Interviewer: The target is disulfide bond formation protein DsbA.

Its sequence: MSSTPLQVTTGRLRTPVHENDHARGPVDAAVTVVQYADFQCPHSGAAARNLRDVLRQRADTVRLVYRHFPVVNVHPYAEMAAETAEAAGSRDRFWEVHDWLFDHQEQLDPVHLSLGAQQAGVPVDAVSDEVNAHRWLDRVRADFVGGIRAGVNATPTFFVNGARHEGGYALADLLTAVDAAAGP

The starting minibinder: NEKLEILLQEMEIFASLLKSMGFSEKEFDEIFEDIEEFFEEFFEENGLEFNEKIVEFFREKLKSR

The predicted pose of the binder on its target:
Amino acid sequence: MSSTPLQVTTGRLRTPVHENDHARGPVDAAVTVVQYADFQCPHSGAAARNLRDVLRQRADTVRLVYRHFPVVNVHPYAEMAAETAEAAGSRDRFWEVHDWLFDHQEQLDPVHLSLGAQQAGVPVDAVSDEVNAHRWLDRVRADFVGGIRAGVNATPTFFVNGARHEGGYALADLLTAVDAAAGP
Amino acid sequence: NEKLEILLQEMEIFASLLKSMGFSEKEFDEIFEDIEEFFEEFFEENGLEFNEKIVEFFREKLKSR
């Protein structure tokens, strides 16, 4: 384990942030954090909760962008969870479902995904129909492929102003990375 | 070569991730061109040559099972 991390030297964001990304925080923030994450990944959940604290503590400085990276061979409902979040996102409730899903990772089967949609105030029957029809799957897959092109091979993975973050995702690690990217 | 072994392991991880997503053969071909470019850059930055044997290794991992 003494070799240099290989991903650091090639780790640049390959898909620029665009207007259709799910973002929260100021649109003109000095620091944009792009995350590729999986709703069934416990590390992604811990990071998501810490990033909420980063956004609170650096409210004027940081914009957060969320992109899907469902690892379906390990997490059987991660793709369906992503599709549920996208259906909610089409109704301006992406972040409400995103936060709910990460706060309830213990069980994300279709019944609990419906509960998350209900708690976010979106029409459950419509969301369920769209997920069953895979209406949002192309968007989820586009995020996944974009992650692969950027060298994402585990969740969560972060890019801070386009540079891959190689530190940890503890609150202090993320604050340090954001503050460094913001400059003096 | 330890660096080469690590890079080949990374290529296997990417192949496994791609296979899990259920892409069509056409979609794989398109994505493969992008991933090949990524790995070429990755090898060059680590002082290793990206050659046809390595391309064949990756294609084999994508097609197996």

Designer: Every structure and binding effect we discuss is predicted rather than measured.

Interviewer: The first candidate changes I to K at position 13, F to Y at 38 and F to L at 42. Binder I13 grazes target N153, F38 rests on target G151, and F42 covers target L6, Q7 and T10. True or false: predicted binding changes very little.

Designer: True, so the starting design remains the running best. K13 has no lasting contact. Y38 keeps target G151 and hydrogen-bonds to the backbone of T10, while L42 meets target V8, T9 and T10. Gains and losses may cancel.

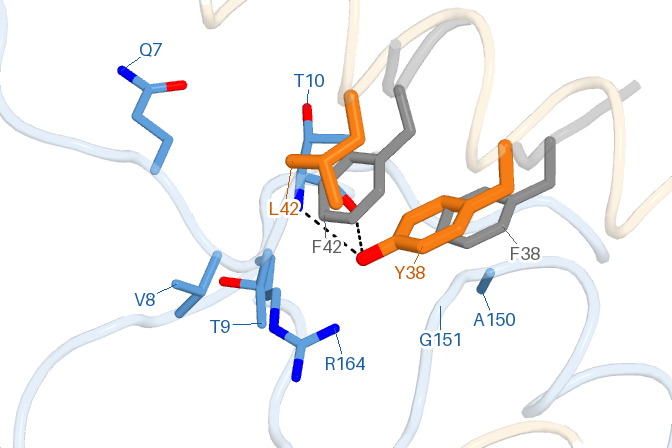
F to Y at 38 and F to L at 42 near target T9, T10 and G151, with old side chains gray, new ones orange and target residues blue. In every panel, a dashed line is a polar contact in that particular model; a bond that most other predictions lack is treated as absent in the text.

Interviewer: Next come I to F at position 6, S to H at 20 and M to I at 21. I6 touches target L6, and S20 target N73. M21 lies against target V72 and F144, with a backbone hydrogen bond to R141. Does this outperform the running best?

Designer: No, it is predicted to underperform. No reliable bound arrangement emerges, so I cannot describe new contacts or blame any one edit.

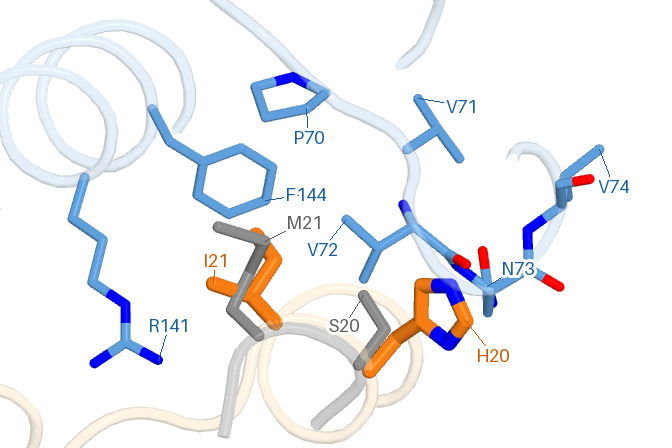
M to I at 21 and S to H at 20, overlaid on the earlier pose near target V72, N73, R141 and F144.

Interviewer: Take D to G at position 34, in the second helix. Binder D34 forms a salt bridge with target R149. Is binding better or worse?

Designer: Worse, in the prediction, and the binder's placement becomes uncertain. Glycine removes the charge pair and tends to destabilize helices, either of which could matter in this sequence.

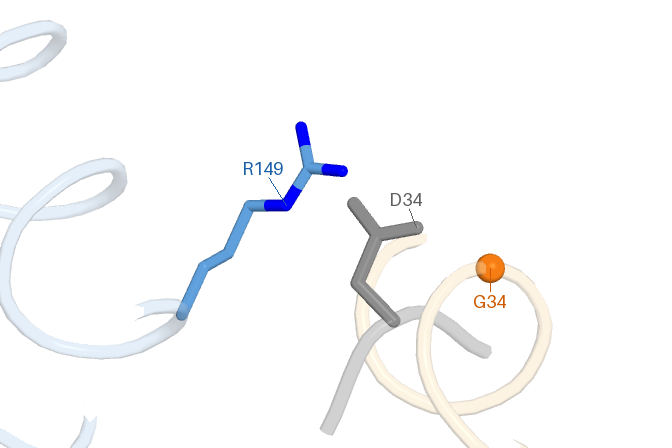
D to G at 34, overlaid on the earlier pose beside target R149.

Interviewer: Now I to Q at position 6 and F to Y at 14, in the first helix. I6 touches target L6, while F14 sits against target I148, G151, V152 and N153. Does the grip tighten or loosen?

Designer: It is predicted to tighten, and both edits carry forward. Q6 still meets target L6. Y14 loses target V152 but keeps the others and hydrogen-bonds to the G151 backbone. A ring with a hydroxyl plausibly suits this loop, though the two edits are not separated here.

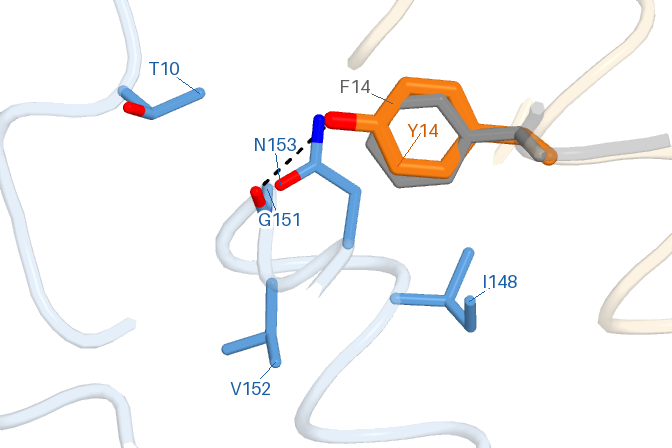
F to Y at 14 beside target I148, G151, V152 and N153.

Interviewer: Binder D29, in the second helix, has no stable target contact. With D to E at position 29, does binding suffer?

Designer: No, computed binding improves, and the edit stays. E29 makes no lasting contact either, but binder Y14 regains target V152 and binder S16 hydrogen-bonds to target N73. Glutamate favors helices more than aspartate does, so the benefit may be indirect.

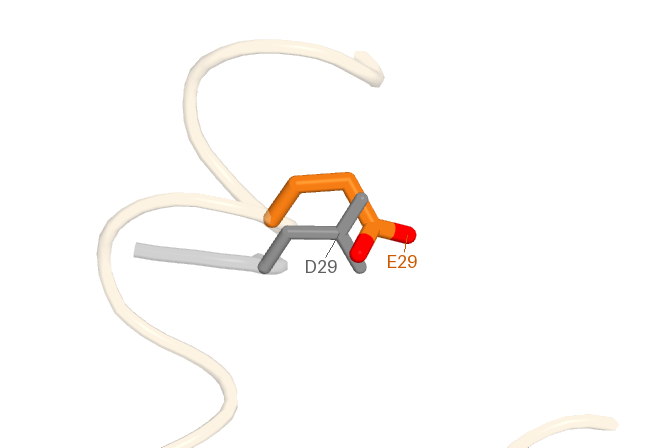
D to E at 29, with no target residue close enough to draw.

Interviewer: Binder E37 only brushes target R149. True or false: E to P at position 37 changes binding very little.

Designer: True, as modelled, so the running best stands. P37 has no steady partner. Binder D34 gains a salt bridge to target R149, while binder S16 loses its bond to target N73, among other shifts. Proline usually strains a helix, but no net cost shows.

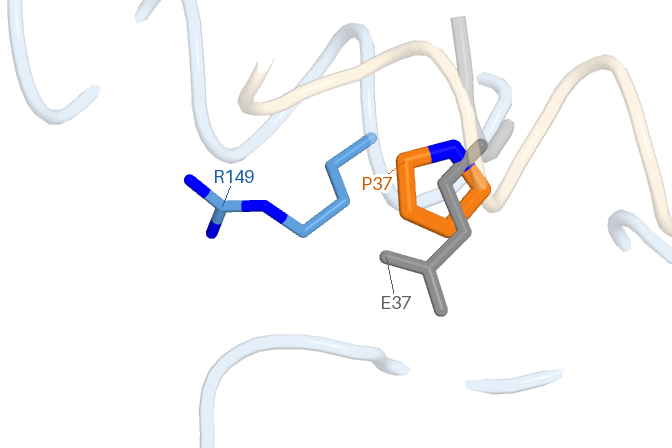
E to P at 37 near target R149.

Interviewer: E to P at position 37 returns with L to I at 18 and S to A at 20. E37 grazes target R149, L18 grazes target F144, and S20 touches target N73. Is it fair to say this outperforms the running best?

Designer: Yes, it is predicted to, and all three edits are kept. I18 packs against target I148, A20 meets target V72 and N73, and P37 stays out of steady contact. Better nonpolar packing at 18 or 20 seems likely, since the proline alone changes little.

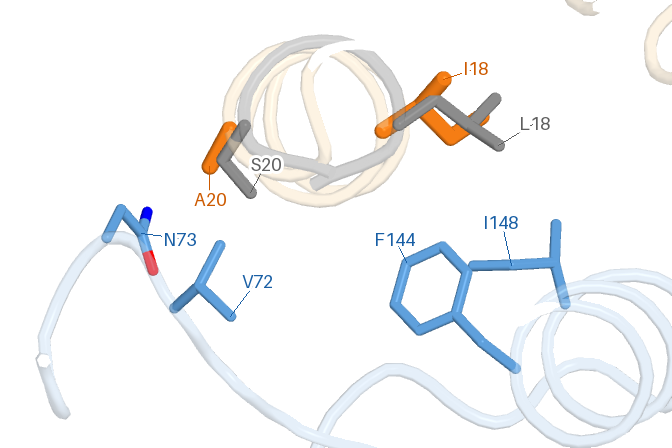
S to A at 20 and L to I at 18 near target V72, N73, F144 and I148.

Interviewer: Now D to G at position 34 joins F to L at 42. D34 pairs with target R149, and F42 rests on target L6. Better or worse than the running best?

Designer: Better, by prediction, and both carry forward. G34 only skims target R149, and L42 target Q7 and V8. Elsewhere, binder F23 gains target V145 and binder E45 gains target T10. The contacts hardly explain the result, and since this glycine hurts on its own earlier, its effect probably depends on the surrounding sequence.

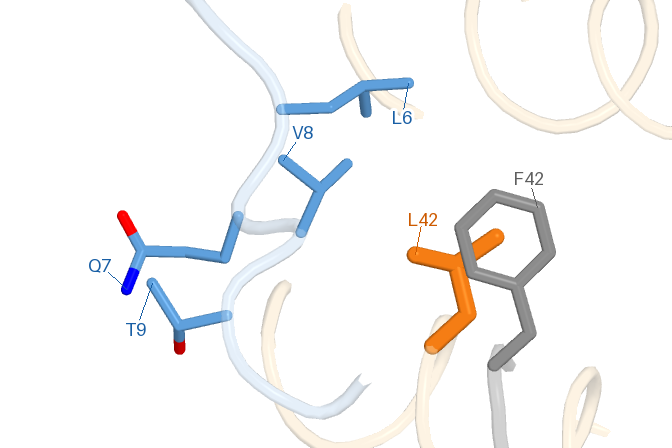
F to L at 42 beside target L6, Q7, V8 and T9.

Interviewer: Consider N to S at position 1, E to D at 41 and N to T at 51. Both asparagines sit in loops without steady target contact. E41 touches target T10 and forms a salt bridge with R14. Tighter or looser?

Designer: Far looser, the prediction says. The binder shifts, none of the new residues holds the target, and binder I35 and F38 lose target I148 and G151, respectively. Aspartate may be too short to reach target R14, although the other edits could contribute.

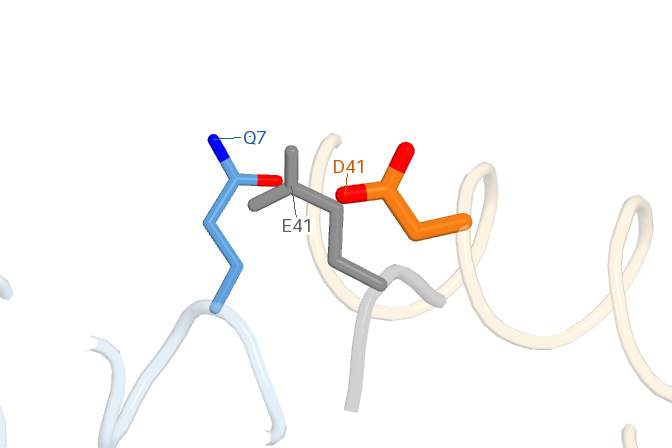
E to D at 41 near target Q7, with the old binder overlaid on the new pose.

Interviewer: Binder E44 has no regular partner on the target. Does binding suffer with E to D at position 44?

Designer: No, it is expected to hold steady, and the edit is not kept. D44 also lacks a partner, which may be why shortening is tolerated, although binder E45 loses its packing against target T10.

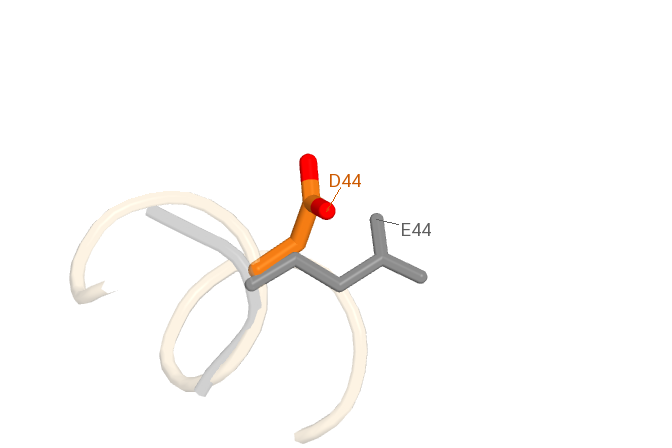
E to D at 44, with no target residue within drawing range.

Interviewer: Next are Q to E at position 6, Y to F at 14 and E to Q at 45. The old residues hydrogen-bond to target S3, the G151 backbone and T10, respectively. True or false: binding hardly changes.

Designer: True, as computed, so the running best stays. Those bonds disappear, but E6 touches target L6, F14 keeps target G151, V152 and N153, and Q45 meets target T9. This suggests that the ring at 14 matters more than its hydroxyl.

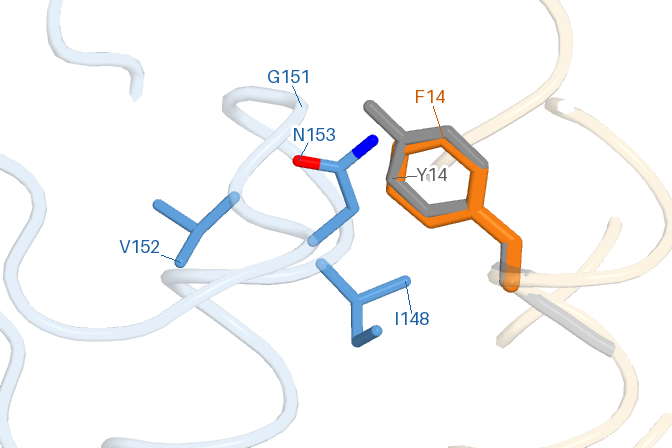
Y to F at 14 beside target I148, G151, V152 and N153.

Interviewer: What about E to H at position 2, Y to G at 14 and E to R at 41? E2 brushes target S2 through T4, Y14 covers target G151 through N153, and E41 pairs with target R14. Does this beat the running best?

Designer: No, predicted binding is far worse. H2 touches target M1, G14 merely grazes target I148, and R41 puts positive charge near target R14. Lost ring packing and charge repulsion are both plausible causes.

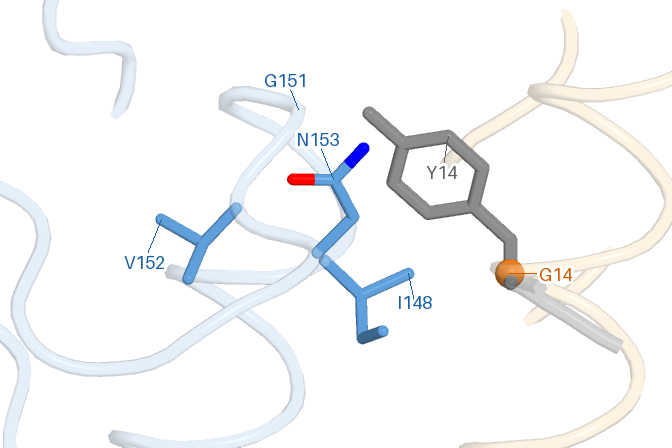
Y to G at 14 near target I148, G151, V152 and N153.

Interviewer: Take Q to V at position 6, L to V at 17 and E to R at 45. Q6 contacts target S3 and L6, L17 lies against target F69, V71 and N153, and E45 bonds to target T10. Does this bind better or worse?

Designer: Much worse, as modelled. V6 keeps target L6, V17 meets target F69 and F144, and R45 only skims target Q7 and T10. Valine may fill the space at 17 less well than leucine, but the lost hydrogen bonds could also count.

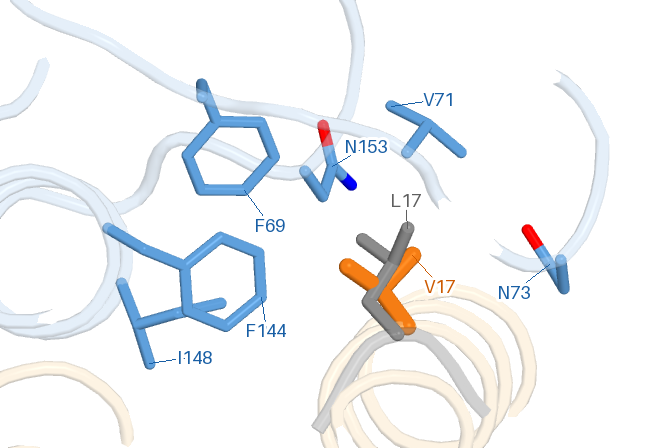
L to V at 17 among target F69, V71, F144 and N153.

Interviewer: Now F to D at position 23, E to H at 30 and N to D at 46. F23, in the loop between the helices, covers target R141, F144 and V145. E30 grazes target R149, and N46 bonds to the backbone of target Q7. Does the hold tighten or loosen?

Designer: It is predicted to loosen greatly, with no dependable pose to read contacts from. Putting a charge against a largely nonpolar patch is a likely cost, though that edit is not isolated.

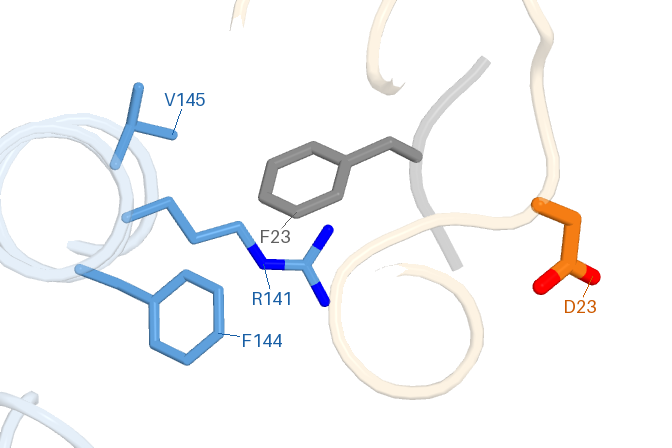
F to D at 23, overlaid on the earlier pose near target R141, F144 and V145.

Interviewer: Next come F to K at position 28, E to D at 44 and R to N at 65. None of the old residues steadily touches the target. Does binding suffer?

Designer: No, predicted binding improves, and all three carry forward. The new residues make no steady contact either, though binder L17 gains target I148. The effect may be indirect, and the contacts do not reveal which edit is responsible.

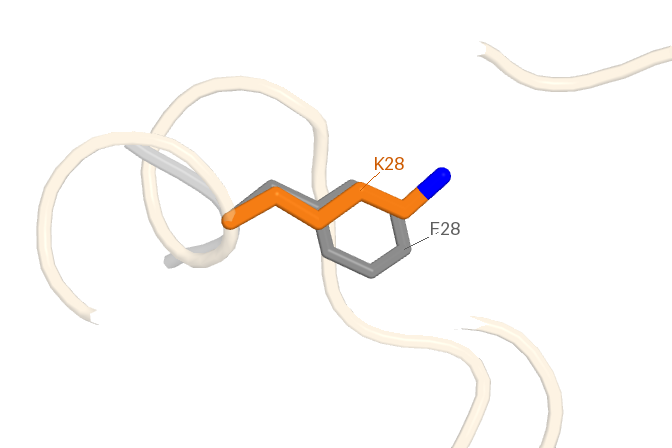
F to K at 28, with no target residue near enough to show.

Interviewer: Binder L42 now rests on target T9. True or false: L to N at position 42 makes little difference.

Designer: False, computed binding deteriorates sharply. N42 only brushes target L6 and Q7, binder E45 loses target T9, and binder F38 loses target G151. Since phenylalanine and leucine both serve here, a nonpolar side chain probably helps seat this end of the helix.

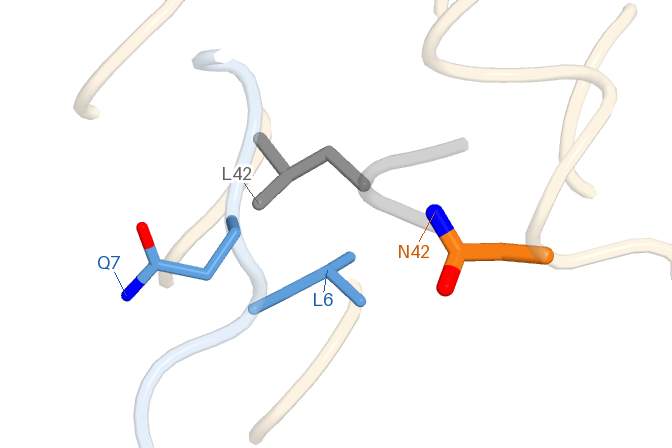
L to N at 42 near target L6 and Q7, with the old binder overlaid on the new pose.

Interviewer: Binder Q6 leans on target L6. Does Q to G at position 6 outperform the running best?

Designer: No, predicted performance is on par, so glutamine stays. G6 scarcely reaches target L6, suggesting that this side chain contributes little.

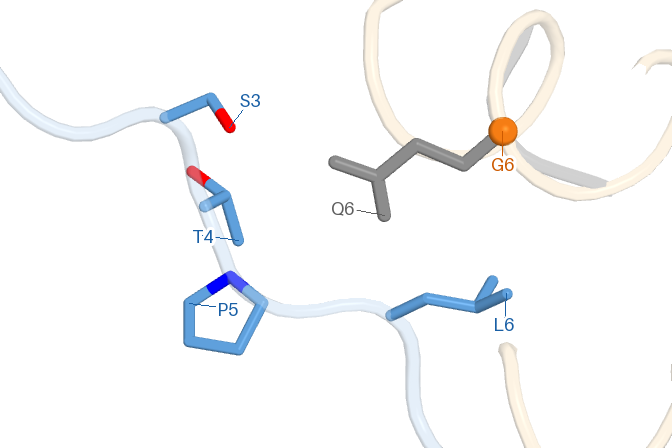
Q to G at 6 near target S3, T4, P5 and L6.

Interviewer: Which design is best overall?

Designer: The one carrying Q6, Y14, I18, A20, K28, E29, G34, P37, L42, D44 and N65. It is predicted to bind far better than the start, with a confidently modelled interface.

Its sequence: NEKLEQLLQEMEIYASLIKAMGFSEKEKEEIFEGIEPFFEELFDENGLEFNEKIVEFFREKLKSN

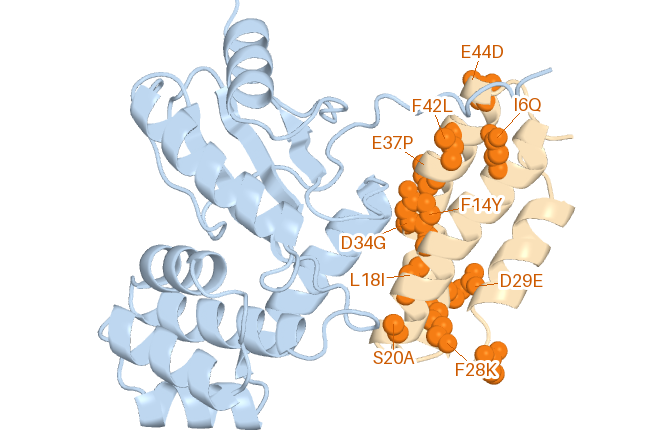
The whole final complex, with the target pale blue, the binder pale orange and side chains that differ from the start as orange spheres.

Interviewer: What does this target want from a binder?

Designer: The predictions favor nonpolar packing along the target helix bearing F144, V145 and I148, supplied by binder L17, I18, M21, F23, I31 and I35, with a small A20 beside target N73. They favor aromatic rings at binder 14 and 38 against target G151, with the hydroxyl apparently optional. Along the target's N-terminal stretch, they favor leucine or phenylalanine at binder 42 and glutamate at 41 to reach target R14, while binder E45 and N46 add hydrogen bonds.

The clearest thing to avoid is asparagine at 42. Candidates with several edits also argue, less directly, against removing the ring at 14, shortening 17, charging 23, and shortening 41 or reversing its charge. Position 6 accepts several side chains, and glycine at 34 appears to depend on context. Positions away from the interface deserve attention too, since predicted gains can come from there.